# Side-chain substitutions in a nanobody modelled against a DUF5615 protein

The site examined on this DUF5615 domain-containing protein from Actinomycetota posed a problem of mixed chemistry. Leucines and alanines lay among glutamates and arginines, so a binder had to cover nonpolar surface without depriving nearby charges of water or a partner. All complex structures, and the binding effects inferred from them, were computed rather than measured.

Target sequence: MRLLLDANLSPRGVAVKLRASGHDVLALAEAPALEGLSDPQVLELATAEERVLVTRNSRDFAPLAREWAEAQRPHAGLILIWTLDHSRFAEIVVGIERYLERWPSQKQWRGLTVAF

Starting nanobody sequence: EVQLVESGGGQVETGGSLRLSCQASGSLSSIIFMAWFRQRPGKEREFVATIFMNAPFKTYGSSVKGRFTISRDNAKSTVYLQMNSLKPEDTAVYYCYAFKGGTPSWGQGTQVTVSS

The two are predicted to dock like this:
Amino acid sequence: MRLLLDANLSPRGVAVKLRASGHDVLALAEAPALEGLSDPQVLELATAEERVLVTRNSRDFAPLAREWAEAQRPHAGLILIWTLDHSRFAEIVVGIERYLERWPSQKQWRGLTVAF
Amino acid sequence: EVQLVESGGGQVETGGSLRLSCQASGSLSSIIFMAWFRQRPGKEREFVATIFMNAPFKTYGSSVKGRFTISRDNAKSTVYLQMNSLKPEDTAVYYCYAFKGGTPSWGQGTQVTVSS
Repeated sequence: MRLLLDANLSPRGVAVKLRASGHDVLALAEAPALEGLSDPQVLELATAEERVLVTRNSRDFAPLAREWAEAQRPHAGLILIWTLDHSRFAEIVVGIERYLERWPSQKQWRGLTVAF
Repeated sequence: EVQLVESGGGQVETGGSLRLSCQASGSLSSIIFMAWFRQRPGKEREFVATIFMNAPFKTYGSSVKGRFTISRDNAKSTVYLQMNSLKPEDTAVYYCYAFKGGTPSWGQGTQVTVSS
């Protein structure tokens, strides 16, 4: 699965484990060339790259996803993390992988927003 | 492994133009994006521009937006930086950068000197 991890997800704690499972992960925390992107730009990048966006900044991304839905502009998939702080690496990985197992095709994620 | 070779640097007067090239070789199929960074005298490396290999997505640092243009020629495995309206503040070593998830590759740099 092609993923984009927002900067508030740990590369060592989350991205490495997802890559070990065979996922193609772009982690913003590892890409200083992508520092300074706004939340709308991050969603645009994930959509253009056909990557499911995973973020702990659910407070800002949930309204953005609603704006896109109202405009009939599908994103490439969005996983919102509401309840787990940054350090809960194993639970974050399990939560992500459960959704990826439920929808194992990249195409199924078009316009799909889920949360945990 | 990816090897990156910059060229096109040199000395130019204020208001002039230069075009930098970065030719990539090695394992190219896994590159997600390429970028230009620069290091001005006495400063840390700073972001200049990014281009994604498989999406129509480009970004620019605020100090170069509108003056610099990043582009690519996939047949030549080359990324370009067109620098117009150059200022003395643009004097720096310019580095090519390739990101393949986790570990970036850097070129050795090419000097650009803008005289008043």

Numbering is sequential along each chain and follows no antibody scheme. Every substitution was in the binder, and each mutant was built on and compared with the template, the best design up to that point.

## 1. Positions 32, 52 and 59

Changing isoleucine 32 to leucine, phenylalanine 52 to lysine and threonine 59 to isoleucine yielded a binder predicted to grip the target much less firmly. No reliable complex emerged. In the template, binder Ile32 touched target Leu26, and binder Thr59 touched target Leu37. Phe52, in CDR2, lay against target Leu26, Leu34, Leu45 and Glu49. A charge among these leucines was plausibly costly, although it was not tested alone.

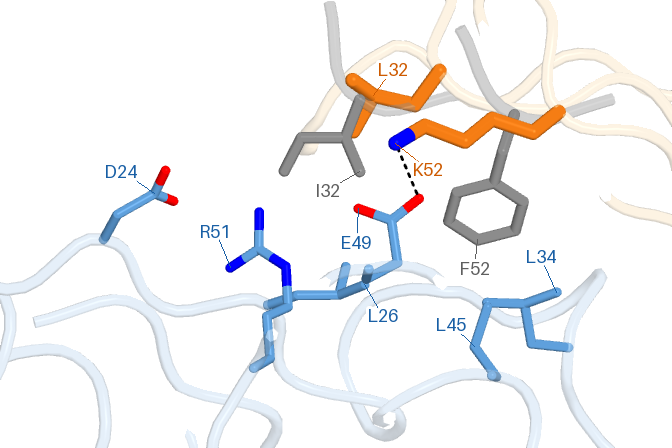
Phenylalanine 52 to lysine and isoleucine 32 to leucine near target Leu26, Leu34, Leu45 and Glu49, with old side chains gray, new ones orange and target residues blue. Dashes in these pictures mark polar contacts in a single prediction; only those that persist from model to model count as bonds in the text.

## 2. Position 55

Substitution of alanine 55 to arginine probably impaired binding. The CDR2 alanine had rested on Ala48 and Glu49 of a target helix. Arginine kept only the Ala48 contact and formed no salt bridge, while binder Phe52 lost target Leu26 and binder Phe99 lost target Ala31. The long side chain apparently disturbed the surrounding fit.

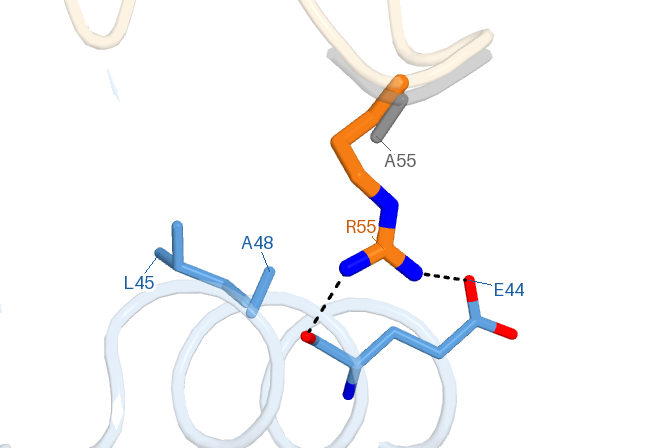
Alanine 55 to arginine beside target Glu44, Leu45 and Ala48, with the old binder laid onto the new pose.

## 3. Positions 33 and 56

With phenylalanine 33 to leucine and proline 56 to asparagine, predicted affinity fell. In CDR1, Phe33 had covered target loop residues Ala31, Ala33 and Leu34, whereas leucine reached only Leu34. Position 56 made no lasting contact in either form. Binder Phe37 gained target Pro32, but binder Phe52 and Ala55 lost part of their packing. Neither substitution could be singled out.

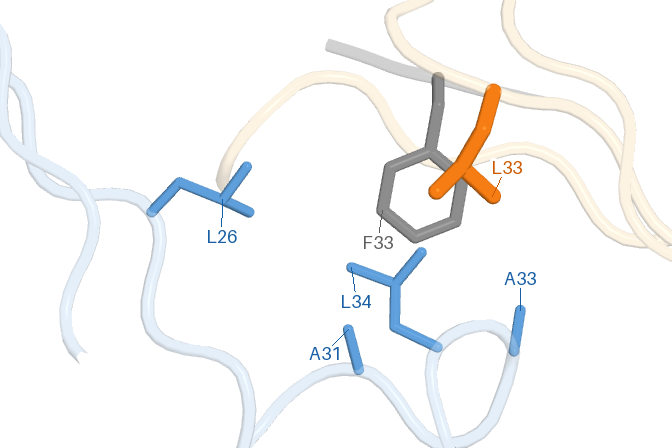
Phenylalanine 33 to leucine near target Leu26, Ala31, Ala33 and Leu34.

## 4. Position 33

With phenylalanine 33 to glutamate in place, the binder was predicted to bind far worse, and it could not be placed confidently on the target. The ring's neighbours, target Ala31, Ala33 and Leu34, had no side chains able to compensate a carboxylate, which probably made its burial unfavourable.

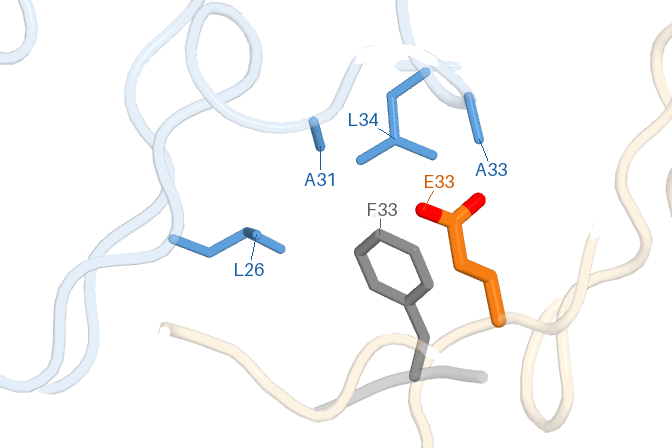
Phenylalanine 33 to glutamate near target Leu26, Ala31, Ala33 and Leu34.

## 5. Positions 57 and 102

When phenylalanine 57 to asparagine was combined with glycine 102 to leucine, expected binding was much poorer. The modelled pose was unreliable. Binder Phe57 had lain across helical target residues Glu44 and Leu45, while Gly102 in CDR3 grazed target Glu30. Lost aromatic packing, reduced loop flexibility or both could have been responsible.

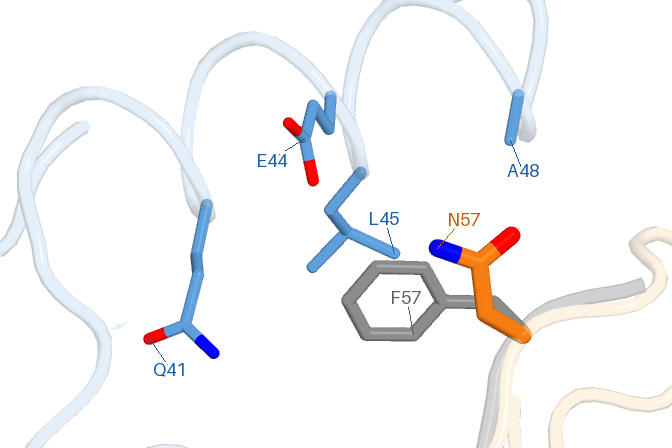
Phenylalanine 57 to asparagine near target Gln41, Glu44, Leu45 and Ala48, with the mutant laid onto the earlier pose.

## 6. Positions 99 and 104

For phenylalanine 99 to tyrosine with proline 104 to asparagine, the computed result was a large gain over the template. In CDR3, Phe99 had packed against target Leu26, Glu30 and Ala31. Tyrosine retained the first two contacts and added hydrogen bonds to target Arg19, Glu30 and the Ala27 backbone. A hydroxyl can both donate and accept hydrogen bonds, which seemed to suit this polar border. Position 104 made no steady contact before or after. This mutant became the template.

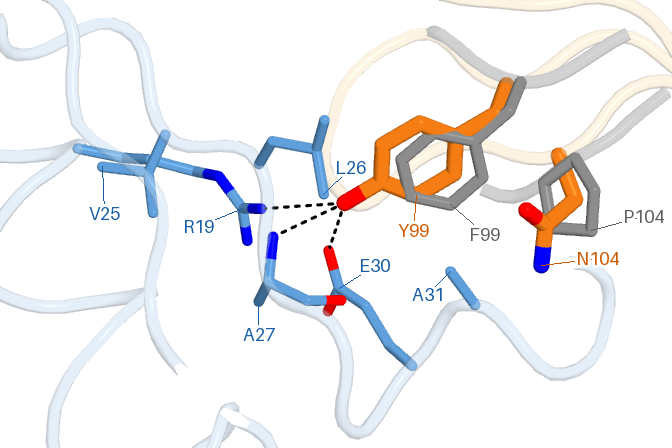
Phenylalanine 99 to tyrosine and proline 104 to asparagine, shown with target Arg19, Leu26, Ala27 and Glu30.

## 7. Positions 33, 55 and 57

Phenylalanine 33 to tyrosine, alanine 55 to leucine and phenylalanine 57 to alanine gave a much weaker predicted grip. The binder shifted, and Tyr33 lacked the contact with target Ala31. Position 55 moved from target Ala48 and Glu49 to Glu44, and position 57 from target Leu37 and Leu45 to Gln41. New contacts arose elsewhere, but binder Ile32 and Phe52 both left target Leu26, suggesting that the nonpolar core fitted less well.

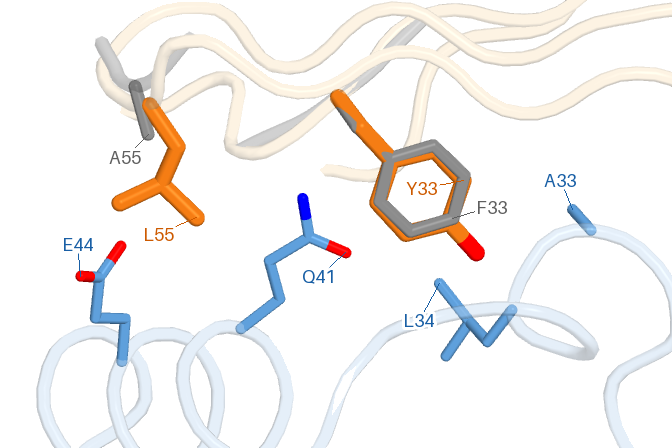
Phenylalanine 33 to tyrosine and alanine 55 to leucine near target Ala33, Leu34, Gln41 and Glu44, with the old binder laid onto the new pose.

## 8. Positions 32 and 35

Isoleucine 32 to arginine together with alanine 35 to phenylalanine probably impaired binding severely. No credible pose was found. The first placed a charge where the binder had touched target Leu26, and the second put a bulky ring at a position only just in contact with target Ala33. Either could have disrupted the fit of CDR1.

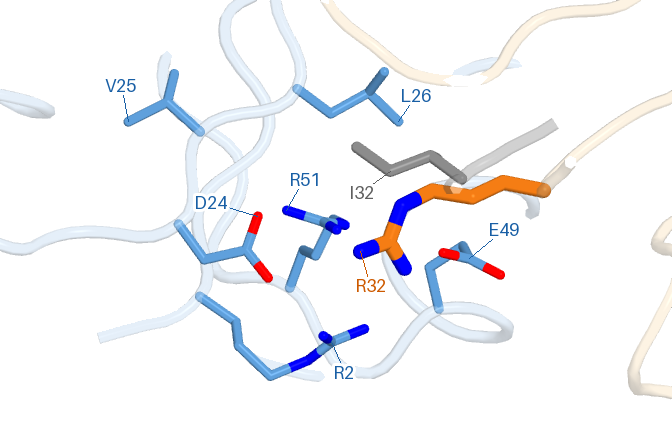
Isoleucine 32 to arginine near target Arg2, Asp24, Leu26 and Arg51.

## 9. Positions 50, 52 and 101

For the mutant carrying threonine 50 to valine, phenylalanine 52 to tyrosine and glycine 101 to proline, predicted affinity fell sharply. Its placement was uncertain. Binder Thr50 had only brushed target Ala33 and Leu34, and binder Gly101 target Arg19, Val25 and Glu30. A hydroxyl among the leucines around position 52, or a stiffened CDR3, might have explained the loss.

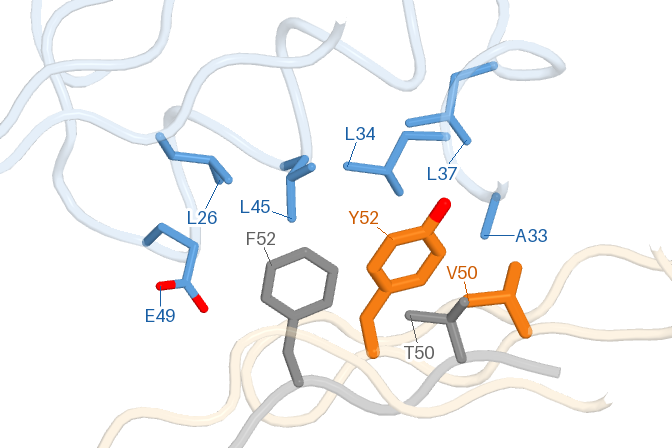
Phenylalanine 52 to tyrosine and threonine 50 to valine near target Leu26, Ala33, Leu34 and Leu45.

## 10. Position 99

Reverting tyrosine 99 to phenylalanine left a binder expected to bind far worse. The ring still packed on target Leu26 and Glu30, but its three hydrogen-bond partners were lost, as was a bond from the binder Gly102 backbone to Glu30. Binder Thr50 gained a bond to the target Ala33 backbone, evidently too little to compensate. Since Asn104 remained, this mutant isolated the value of the tyrosine hydroxyl.

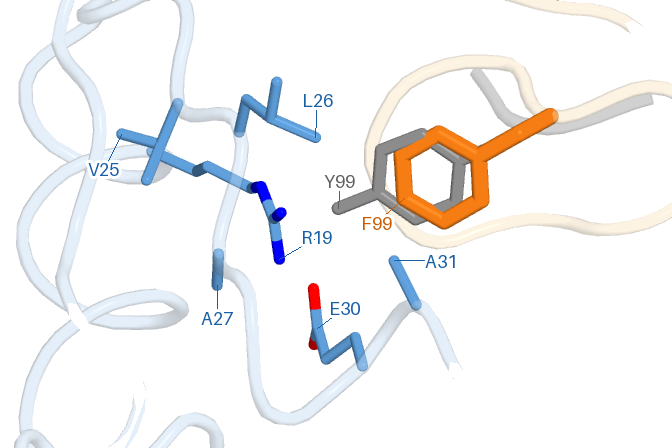
Tyrosine 99 to phenylalanine beside target Arg19, Leu26, Ala27 and Glu30.

## 11. Positions 33, 99 and 101

After phenylalanine 33 to tyrosine, tyrosine 99 to leucine and glycine 101 to tyrosine, binding was likely to be much poorer. No dependable complex was obtained. Leucine could not reproduce the hydrogen bonds of Tyr99, which may have been enough to explain the loss. The effects of the two new tyrosines could not be separated from it.

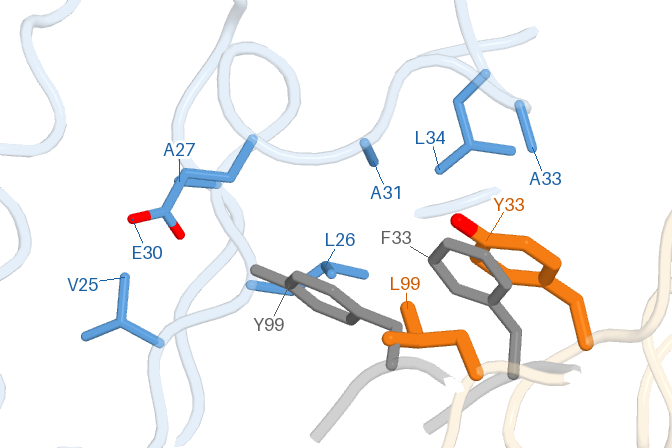
Tyrosine 99 to leucine and phenylalanine 33 to tyrosine near target Leu26, Glu30, Ala33 and Leu34.

## 12. Positions 52, 99 and 101

Phenylalanine 52 to tyrosine, tyrosine 99 to valine and glycine 101 to alanine produced a large computed loss. The pose was again unresolved. Valine offered neither the reach nor the hydroxyl needed for target Arg19 and Glu30, so the result said little about the other two substitutions.

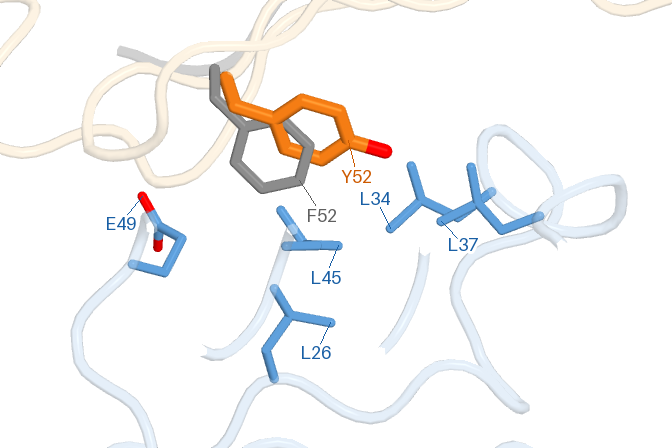
Phenylalanine 52 to tyrosine among target Leu26, Leu34, Leu45 and Glu49, with the mutant laid onto the earlier pose.

## 13. Positions 50 and 102

Threonine 50 to isoleucine with glycine 102 to serine yielded a binder modelled to hold the target much less firmly. Ile50 turned a marginal contact with target Leu34 into packing. However, Ser102 lacked the glycine's backbone hydrogen bond to target Glu30, and binder Tyr99 no longer packed on that glutamate. The loop may have needed a conformation favoured by glycine, although Ile50 could also have contributed.

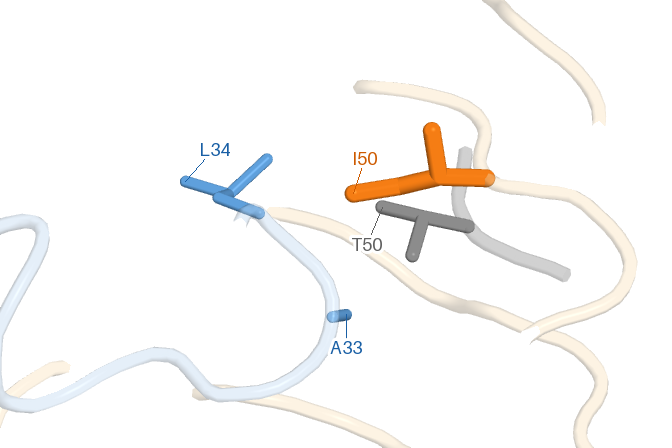
Threonine 50 to isoleucine beside target Ala33 and Leu34.

## 14. Positions 33 and 55

Phenylalanine 33 to leucine with alanine 55 to methionine probably weakened binding greatly. Leu33 touched only target Leu34, and binder Thr50 bonded to the target Ala33 backbone. Met55 spread over target Glu44, Leu45 and Ala48 but left Glu49. Meanwhile binder Phe57 lost target Leu45 and binder Phe52 lost target Leu26, so the methionine appeared to pack at the expense of its aromatic neighbours.

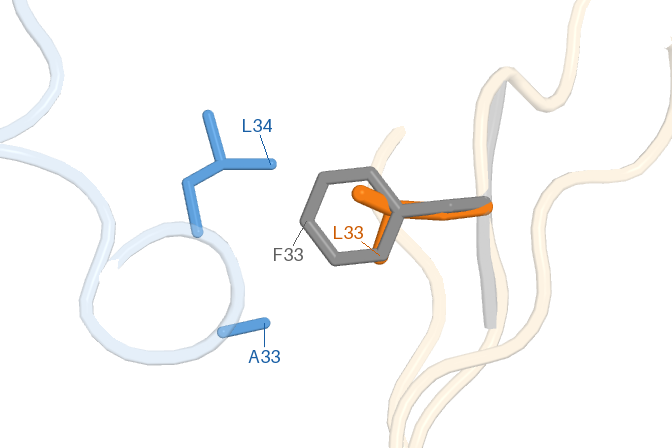
Phenylalanine 33 to leucine beside target Ala33 and Leu34, with the old binder laid onto the new pose.

## 15. Positions 55 and 57

With alanine 55 to asparagine and phenylalanine 57 to isoleucine, predicted affinity dropped steeply. Asn55 hydrogen-bonded to target Glu44, and Ile57 met target Gln41 instead of Leu37 and Leu45. Binder Phe52 lost target Leu26 and Glu49, and binder Tyr99 lost its bond to target Arg19. One new polar contact apparently could not offset these losses.

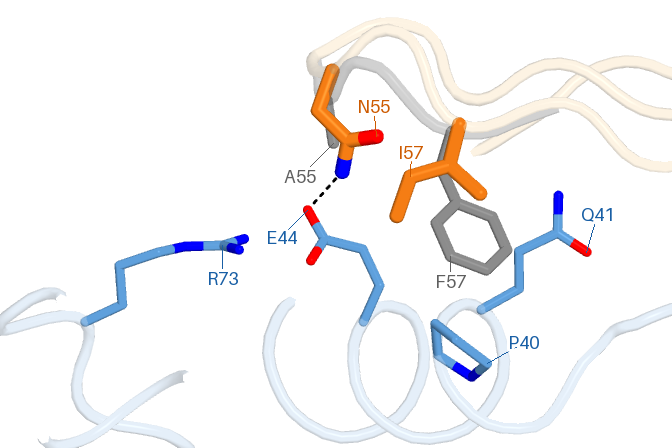
Phenylalanine 57 to isoleucine and alanine 55 to asparagine near target Gln41 and Glu44, with the old binder laid onto the new pose.

## 16. Positions 32 and 99

Carrying isoleucine 32 to leucine and tyrosine 99 to leucine, the binder was expected to bind far worse. Leu32 kept target Leu26 and added Glu49, but Leu99 formed no hydrogen bonds and scarcely reached Leu26. The pose moved, giving binder Thr50 and Phe57 new contacts while Phe33 and Phe52 lost some. This was consistent with Tyr99 anchoring the binder's orientation.

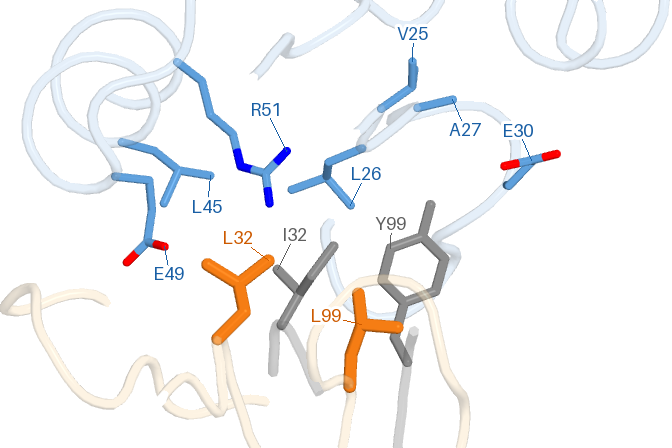
Tyrosine 99 to leucine and isoleucine 32 to leucine near target Leu26, Ala27, Glu30 and Glu49.

## 17. Position 33

When phenylalanine 33 to leucine was made alone, binding was predicted to be better. Leucine gave up target Ala31 and Ala33 but kept Leu34, and binder Thr50 gained a hydrogen bond to the target Ala33 backbone. The smaller side chain may have let the target loop approach Thr50, although that bond had also appeared in poorer mutants. The result implicated Met55 in the loss of mutant 14, whereas mutant 3 had differed in both background and accompanying substitution. This mutant became the template.

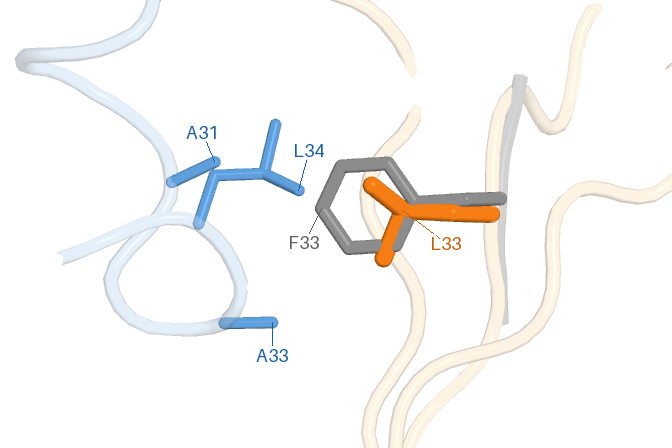
Phenylalanine 33 to leucine beside target Ala31, Ala33 and Leu34.

## 18. Positions 28, 54 and 56

For leucine 28 to isoleucine, asparagine 54 to arginine and proline 56 to asparagine, the modelled result was a gain. Asn54 in CDR2 had only skimmed target Glu49. Arg54 formed a salt bridge with target Glu50 and packed against target Arg2, despite their like charges. The binder Ala55 backbone also bonded to target Glu49. Positions 28 and 56 made no persistent contacts, so Arg54 was the likeliest contributor, though it was not isolated. All three substitutions were carried forward.

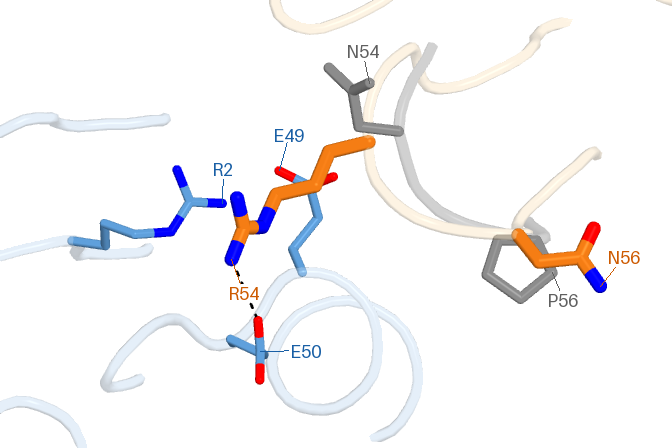
Asparagine 54 to arginine and proline 56 to asparagine, shown with target Arg2, Glu49 and Glu50.

## 19. Position 104

Asparagine 104 to glutamate yielded a binder predicted to grip the target less firmly. In this template, Asn104 hydrogen-bonded to the backbone of target Glu30, whereas glutamate only grazed Glu30 and Pro32. Losing the amide donor and bringing two negative charges together probably accounted for the decline. The template was retained.

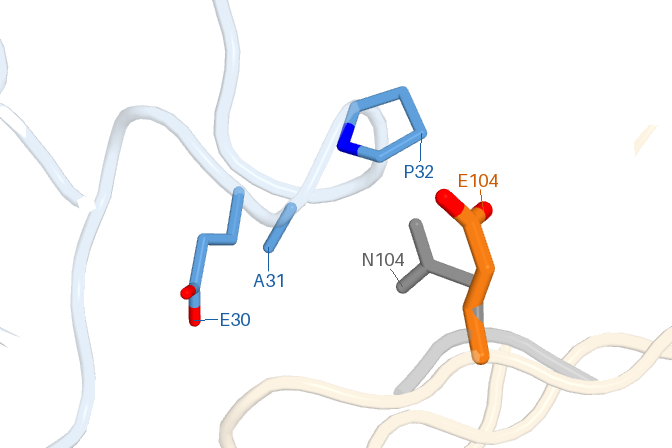
Asparagine 104 to glutamate beside target Glu30, Ala31 and Pro32.

## Final design and site preferences

Mutant 18 was the best design overall, with a confidently modelled interface and much better predicted binding than the start. It carried Ile28, Leu33, Arg54, Asn56, Tyr99 and Asn104.

Final nanobody sequence: EVQLVESGGGQVETGGSLRLSCQASGSISSIILMAWFRQRPGKEREFVATIFMRANFKTYGSSVKGRFTISRDNAKSTVYLQMNSLKPEDTAVYYCYAYKGGTNSWGQGTQVTVSS

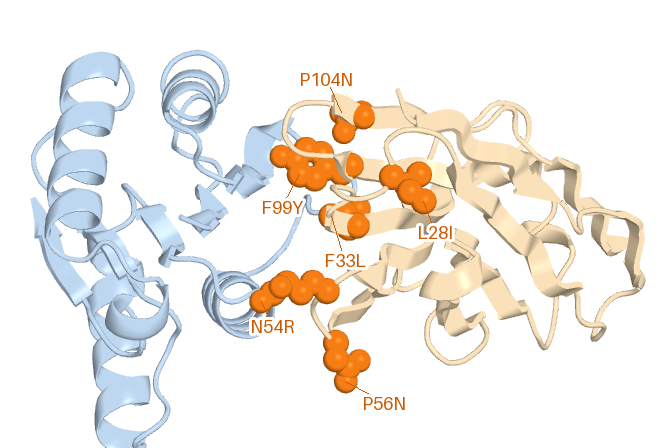
The final complex, with the target pale blue, the binder pale orange and side chains that differ from the start as orange spheres.

The predictions favoured a nonpolar core on the target's leucines, formed by binder Ile32, Leu33, Phe52 and Phe57, with Phe37, Phe47 and Tyr97 covering the loop at target Pro32 and Ala33. Support for keeping Ile32, Phe52 and Phe57 came from their contacts and from combined substitutions only.

Around that core, the predictions favoured well-placed polar groups. The clearest was the Tyr99 hydroxyl, which engaged target Arg19, Glu30 and the Ala27 backbone. Binder Gly102 and Asn104 also bonded to target Glu30, binder Thr50 to the target Ala33 backbone, and binder Arg54 paired with target Glu50.

The changes to avoid, on these predictions, were loss of the hydroxyl at binder position 99, a carboxylate at 33 or 104, and side chains larger than alanine at 55. Every replacement of Ala55 coincided with binder Phe52 losing its contact with target Leu26.